Scientist: A phenylalanine lies exposed on the sheet of our target, a thioesterase domain-containing protein from Hyphomicrobiales.

The target's sequence is: MTTPDSDPAGWRPFDDPGFLSLVGPVLLREEGEAVSFAFRAEPKHANLIGVVQGGMMMTFADRALGFSAMRAAGGANCVTVQFEMQFVSAGRIGETITMTPEVVQRTSSLVFLRGDARCDGRIVATATGVWKILRRRPEVGAA

The starting minibinder, 65 residues long, is: GEEELKAIIEAYNQRRYEITGQLIELDASGIEDEELEDRLIEEVVAVFRALNFYRVKEIRIQQAQ

This is the structural model for those sequences.
């Protein structure tokens, strides 16, 4: 059975054109209900001292948590209410950084998520956030 | 110490559970109360910030070993 866009380890490109495509590629792998994300740190991601830019780490985590929020919401669109990252150690060029977001809690209107950005088990950064589930697309003239 | 950090984290987790429980109850009530929902969201965001801060301390201890 063919699996389009899959590589042998089950990783496939995360198709999100625009900014993520510019700074990517970002890969994803589905494992049951969990989704893992990865990117390889390349020279384009480096800051002036040669380690992964904090902004790239935040972009990666925001996209990973945001996708996971949408899945936890049954495919509904979600907007970020709060997103925070703490940087624990440097991400190094040549490393592969991964995250498997965890749904901490869900209500009918909110998804609470966290995730650790890791390299070989070492935590590079931690992220947390809150997403609001959009109940429906706004209609013209709606109050 | 690690035991103190665990206790702090547990206390914030209990607070998070309390706030999200109120959000669940509000939803189950069927009442649309944006002001109350916004206040509860603000409270849980503050709790999440605290949890992340203390978890980073815990991670640093674990990775220093």
């Amino acid at each position: 059975m063919t699996t389009p866009d899959s590589d042998p380890a089950g990783w496939r490109p995360f198709d999100d054109p625009g900014f993520l495509s510019l700074v990517g590629p970002v890969l994803l792998r589905e494992e049951g209900e969990a989704v893992s994300f990865a990117f390889r740190a390349e020279p384009k991601h480096a800051n002036l001292i040669g380690v992964v830019q904090g902004g790239m780490m935040m972009t990666f985590a925001d996209r990973a948590l945001g996708f996971s929020a949408m899945r936890a919401a049954g495919g509904a669109n979600c907007v970020t209410v709060q997103f925070e990252m703490q940087f624990v150690s440097a991400g190094r060029i040549g490393e592969t950084i991964t995250m498997t977001p965890e749904v901490v809690q869900r209500t009918s209107s909110l998804v609470f998520l966290r995730g650790d950005a890791r390299c070989d088990g070492r935590i590079v950064a931690t992220a947390t956030g809150v997403w609001k589930i959009l109940r429906r697309r706004p209609e013209v003239g709606a109050a | 110490g690690e035991e103190e950090l665990k206790a702090i984290i547990e206390a914030y987790n209990q607070r998070r559970y309390e706030i999200t429980g109120q959000l669940i109850e509000l939803d189950a009530s069927g009442i649309e109360d944006e002001e109350l929902e916004d206040r509860l969201i603000e409270e849980v965001v503050a709790v999440f910030r605290a949890l992340n801060f203390y978890r980073v301390k815990e991670i640093r201890i674990q990775q220093a070993q």

How does the binder meet that ring?

Colleague: The ring is target F112, and both binder helices reach it, the first with T20 and the second with V44 and F48. The first helix also runs toward the target's T107 to S109 loop, while the second extends across the strands. Any effect on binding that we discuss, like every structure, is computed rather than measured. Each step is compared with the parent, meaning the best design so far.

Scientist: What does I24E, in the binder's first helix, do?

Colleague: It is predicted to improve binding greatly, and the variant becomes the parent. Isoleucine only rests against target T107. Glutamate keeps that contact and hydrogen bonds to T107, S108 and the S108 backbone. A loop offering hydroxyls and a backbone amide probably suits a carboxylate much better than a hydrocarbon. Elsewhere, binder R16, T20 and I41 gain contacts with target F112, T107 and K132 respectively, while binder N52 loses its hydrogen bond to target T126.

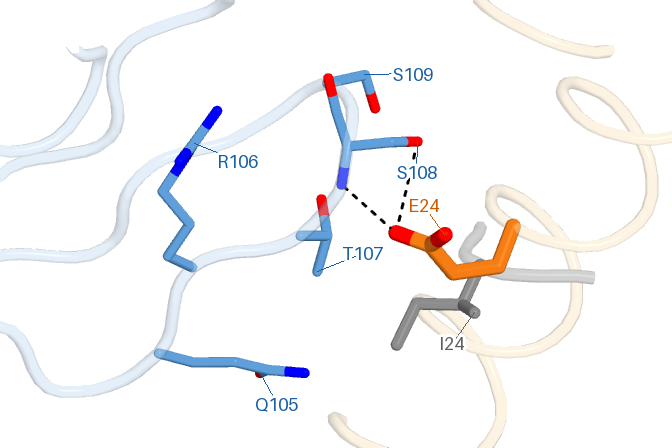
I24E is shown with the old side chain in gray, the new one in orange, and target residues Q105 to S109 in blue. In every panel, a dashed line is a polar contact in that particular model; a bond that most other predictions lack is treated as absent in the text.

Scientist: And E24A, at the same position?

Colleague: That scores far below the parent, so E24 stays. Alanine makes no lasting contact with the target, and the hydrogen bonds to T107 and S108 disappear. A methyl group has neither the reach nor the polarity to replace them.

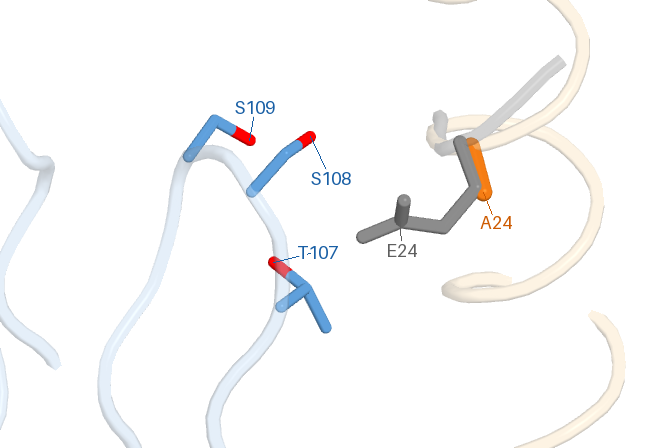
E24A appears beside target T107, S108 and S109.

Scientist: What about R55G, in the second helix?

Colleague: The calculation disfavors it, and R55 is kept. The arginine forms a salt bridge with target D116, hydrogen bonds to T126 and lies against R114, despite the nearby positive charges of target R114 and R118. Glycine gives all this up, and binder Q63 stops resting against target I123. The lost contacts seem to outweigh any relief from repulsion, though glycine may also loosen the helix.

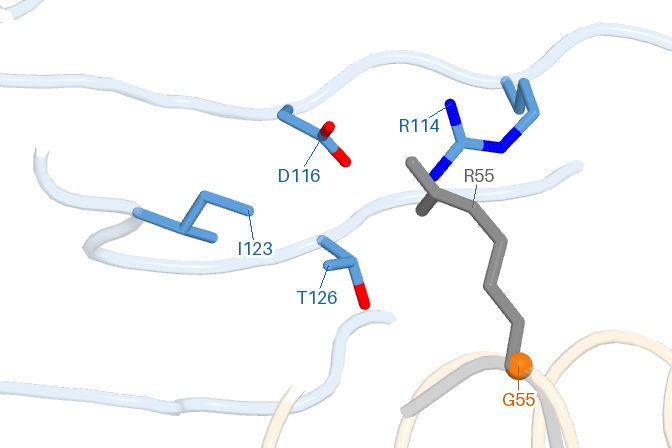
R55G is drawn with target R114, D116, I123 and T126.

Scientist: How does E58L fare, a turn farther along?

Colleague: It is expected to help, and it joins I24E in the parent. Neither side chain holds a contact with the target, so the interface doesn't explain the gain. Leucine favors helices and might steady this stretch of the binder, but that is an inference.

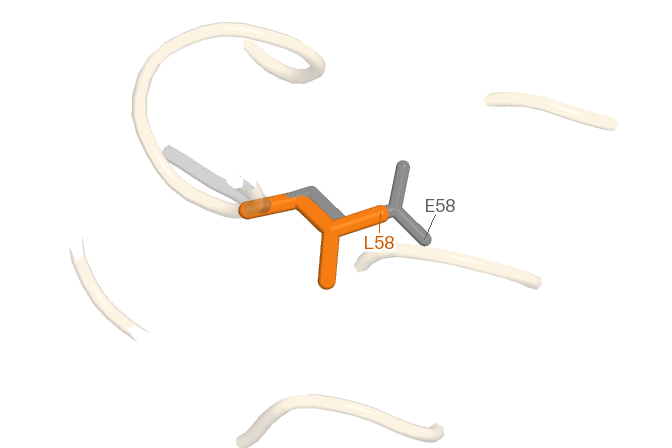
E58L is shown with no target residue near enough to draw.

Scientist: Suppose we shorten the acid in the first helix, with E24D.

Colleague: It scores level with the parent, which keeps E24. Aspartate still hydrogen bonds to target S108 and its backbone, although it gives up T107. That suggests engaging S108 is the more important part of this position's job.

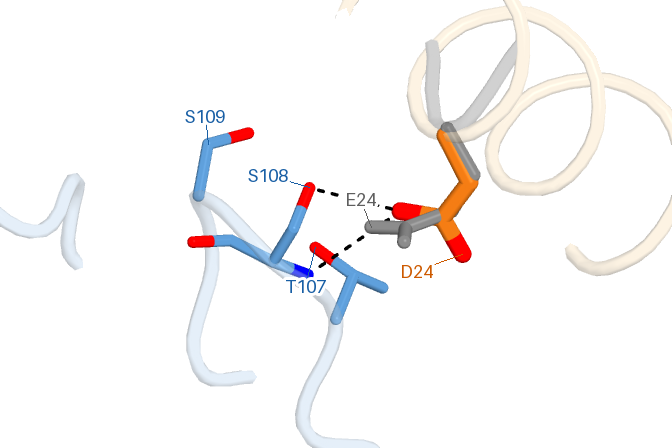
E24D sits next to the target loop of T107, S108 and S109.

Scientist: What happens with F53V, in the second helix?

Colleague: Predicted binding hardly changes, and the swap isn't carried forward. The phenylalanine only grazes target Q86, and valine has no stable contact at all. For all its size, the ring appears to contribute little to the interface.

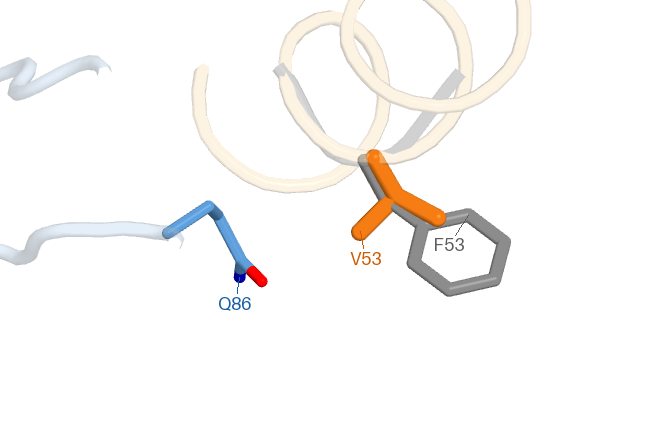
F53V is seen near target Q86.

Scientist: And R49I, a turn earlier?

Colleague: By the model, that variant is about as likely to bind as the parent, so R49 remains. Isoleucine keeps the contact with target Q82 but cannot form the salt bridge with E84. Binder E24 also loses its hydrogen bond to target T107. The salt bridge looks dispensable, perhaps because water competes well for charges on a protein's surface.

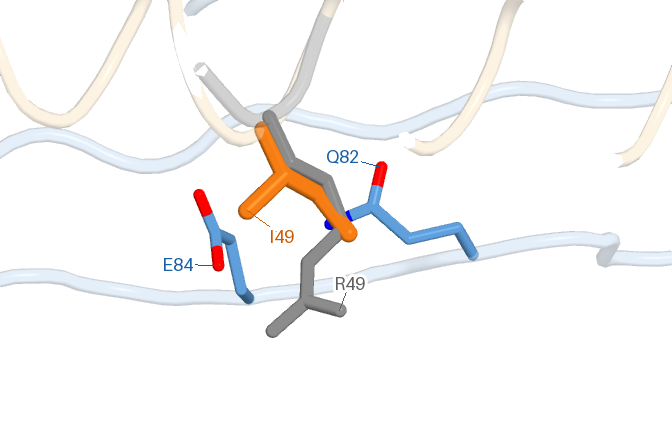
R49I is pictured with target Q82 and E84.

Scientist: What comes of L51A, also in the second helix?

Colleague: The calculation favors it, so the parent now carries I24E/L51A/E58L. Neither leucine nor alanine touches the target consistently, which leaves the result unexplained by contacts. Alanine suits a helix, and its smaller size may let neighboring side chains settle more comfortably, but that is conjecture.

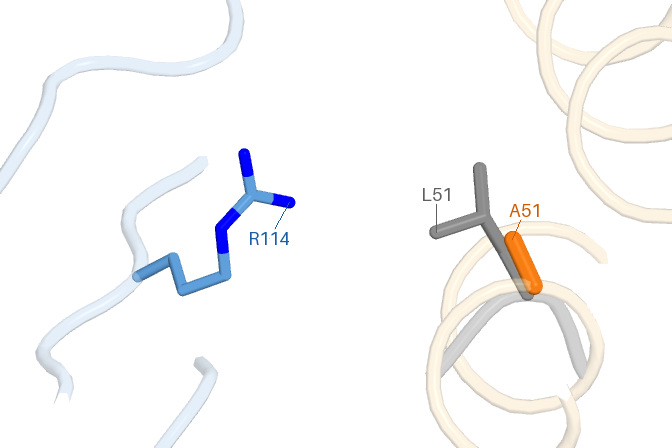
L51A is shown with target R114.

Scientist: How does E24D do on this parent?

Colleague: Again the calculation has no clear preference, and glutamate stays. As before, aspartate drops the hydrogen bond to target T107 while holding those to S108 and its backbone. Either acid seems able to satisfy this loop, which isoleucine and alanine cannot do with their side chains.

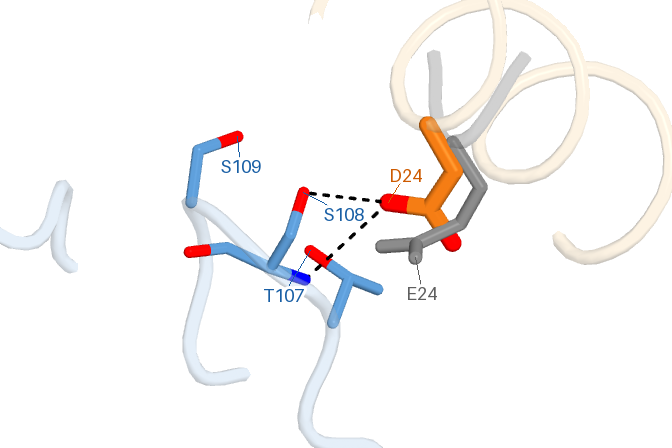
E24D is drawn against target T107, S108 and S109.

Scientist: What if the second helix gets a longer amide, with N52Q?

Colleague: That is expected neither to help nor to hurt, and N52 is retained. Asparagine lies against target T128 and hydrogen bonds to it. Glutamine still touches T128 but moves its hydrogen bond to T126. With both threonine hydroxyls on the same face of the strand, the exchange looks even.

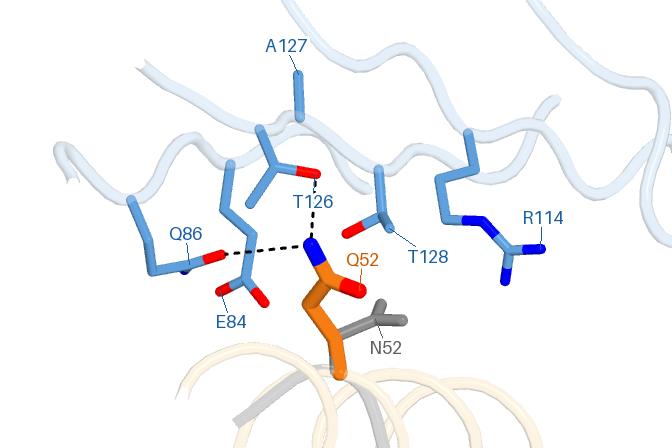
N52Q appears among target E84, Q86, R114, T126 and T128.

Scientist: And R49K, which keeps the positive charge?

Colleague: It scores about the same, leaving the parent unchanged. Lysine lies along target Q82 and E84 as arginine does, but without the salt bridge to E84. This agrees with the isoleucine variant: each side chain at position 49 reaches Q82, and the charge pair seems optional.

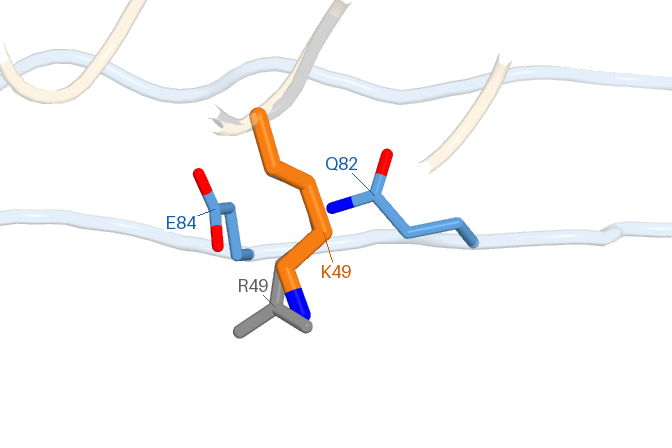
R49K is shown beside target Q82 and E84.

Scientist: What does V45F do, in the middle of the second helix?

Colleague: It is predicted to impair binding severely, so V45 stays. Valine fits against target Q82 and V130. Phenylalanine touches those and also F83 and G129, while binder R49 loses its contact with Q82. The ring is probably too bulky for the space between helix and sheet. Touching more residues need not mean fitting better.

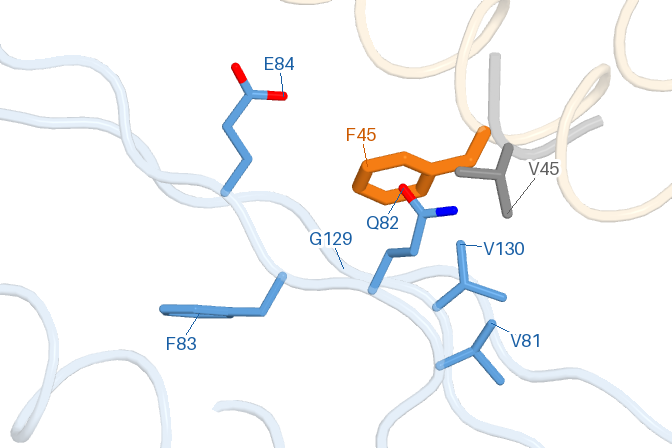
V45F is drawn with target V81 to E84, G129 and V130.

Scientist: How about N52H?

Colleague: No real change in binding is predicted, and the parent keeps asparagine. Histidine trades the hydrogen bond to target T128 for contact with E84, T126 and T128, and binder I59 now reaches T126 too. The broader contact may offset the lost bond, so this position seems to accept several polar shapes.

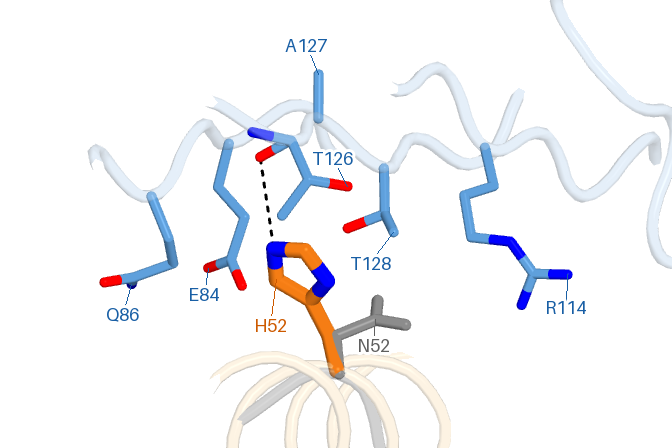
N52H is seen with target E84, Q86, R114, T126 and T128.

Scientist: And V45I?

Colleague: That step scores on a par with the parent and isn't adopted. Isoleucine preserves the contacts with target Q82 and V130 and adds V81. Set beside the phenylalanine result, this suggests room for one more carbon on a branched side chain, though no reward for filling it.

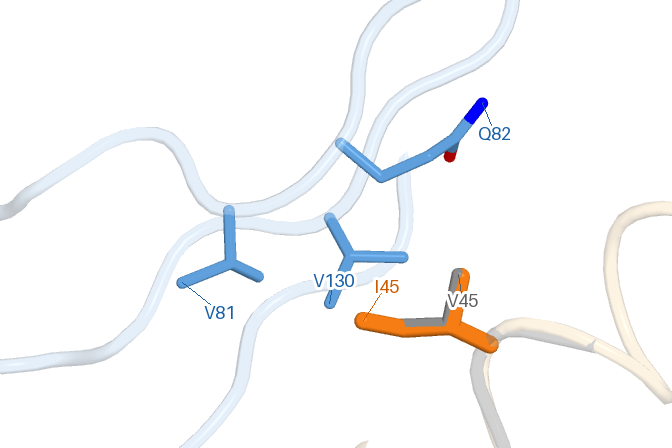
V45I sits by target V81, Q82 and V130.

Scientist: Back in the first helix, what does D27E do?

Colleague: The calculation is indifferent to it, so D27 stays. Aspartate forms a salt bridge with target R135, whereas glutamate hydrogen bonds to S108 instead. Each acid finds a polar partner in the target's loops, and the arrangements appear to be worth about the same.

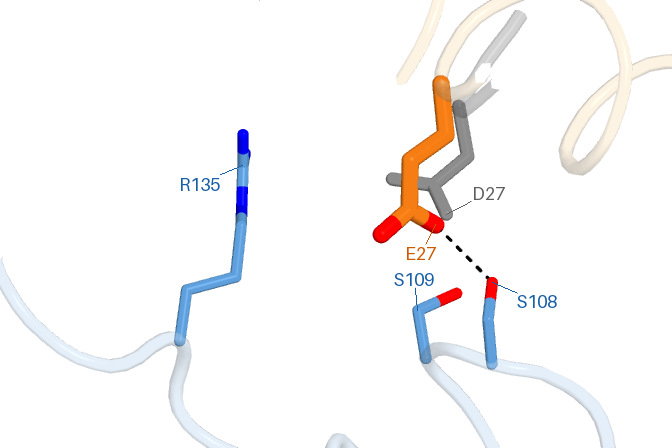
D27E is pictured near target S108, S109 and R135.

Scientist: What about R60K, toward the end of the second helix?

Colleague: By the model it is no more or less likely to bind, and arginine remains. R60 hydrogen bonds to the backbone of target F87, while lysine leans on neighboring V88. Either the new contact compensates, or the backbone bond adds little.

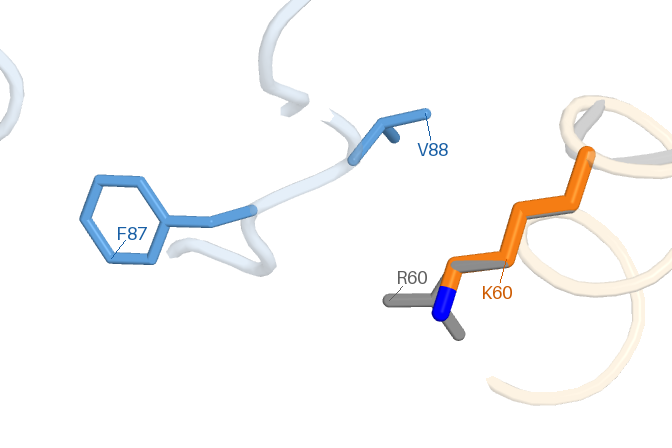
R60K is shown with target F87 and V88.

Scientist: And next door, I59W?

Colleague: That swap is expected to hurt, so I59 is kept. Tryptophan touches target V88 and I123, just as isoleucine does, but its neighbors suffer. Binder R60 loses its hydrogen bond to the target's F87 backbone, and binder Q63 loses both its packing against target I123 and its bond to that residue's backbone. The large indole probably props this end of the helix away from the target.

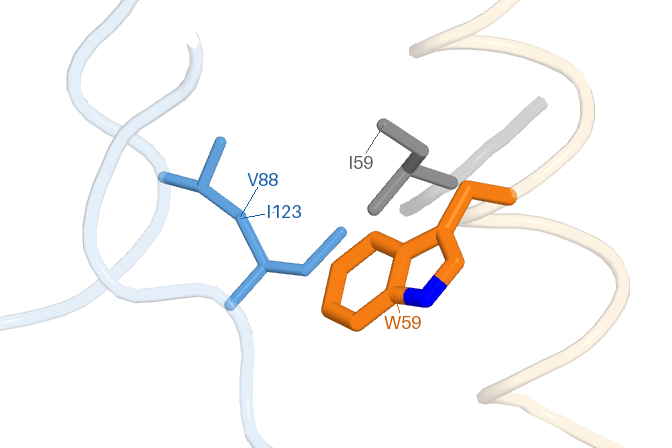
I59W appears alongside target V88 and I123.

Scientist: What does R60Q give?

Colleague: Predicted binding is essentially unchanged, and the parent stands. Glutamine loses the bond to the target's F87 backbone and only brushes V88. That bond therefore seems expendable, and its loss alone is unlikely to explain the tryptophan result.

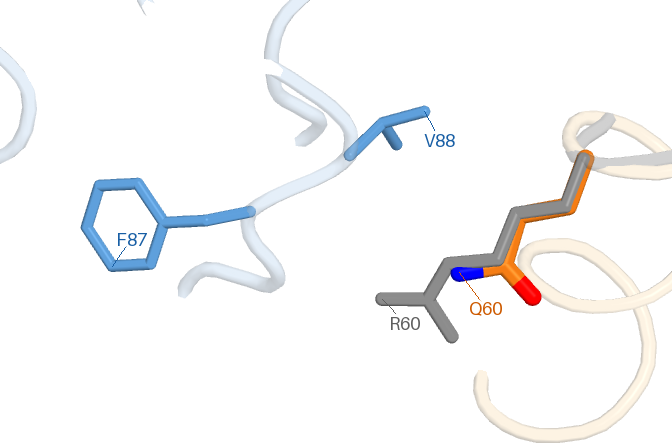
R60Q is drawn next to target F87 and V88.

Scientist: Which design is best overall?

Colleague: The one carrying I24E/L51A/E58L, which scores far above the start and has a confidently predicted interface.

Its sequence is: GEEELKAIIEAYNQRRYEITGQLEELDASGIEDEELEDRLIEEVVAVFRAANFYRVKLIRIQQAQ

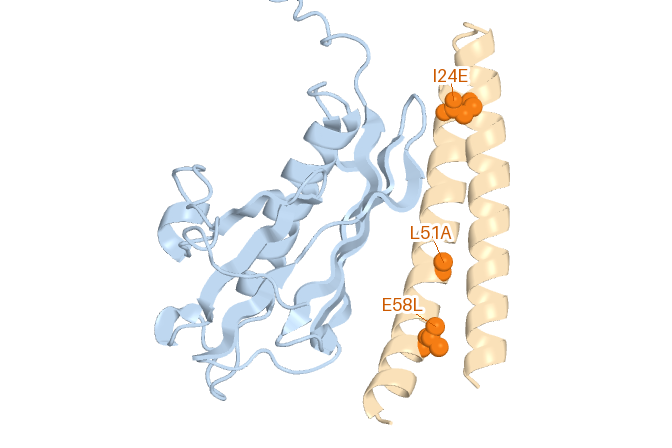
The whole final complex shows the target in pale blue and the binder in pale orange, with the side chains of I24E/L51A/E58L as orange spheres.

Scientist: So what does this target want from a binder?

Colleague: The predictions favor a nonpolar center with polar contacts around it. In the center, binder I41, V44, V45 and F48 cover the patch formed by target V104, L110, F112 and V130. Of those binder positions only 45 is varied here, and it suits valine or isoleucine. Farther along, isoleucine at 59 fits against target V88 and I123.

Around that center, the strongest predicted preference is for an acid at binder position 24, glutamate or aspartate, to hydrogen bond with the target loop at S108. Arginine at 55, paired with target D116, is favored over glycine. Alanine at 51 and leucine at 58 are also favored, though neither keeps a contact with the target. Binder positions 27, 49, 52, 53 and 60 tolerate the alternatives we've discussed.

The predictions argue against a nonpolar side chain at 24, glycine at 55, and large aromatic rings at 45 or 59, where the helix appears to need a close fit to the target.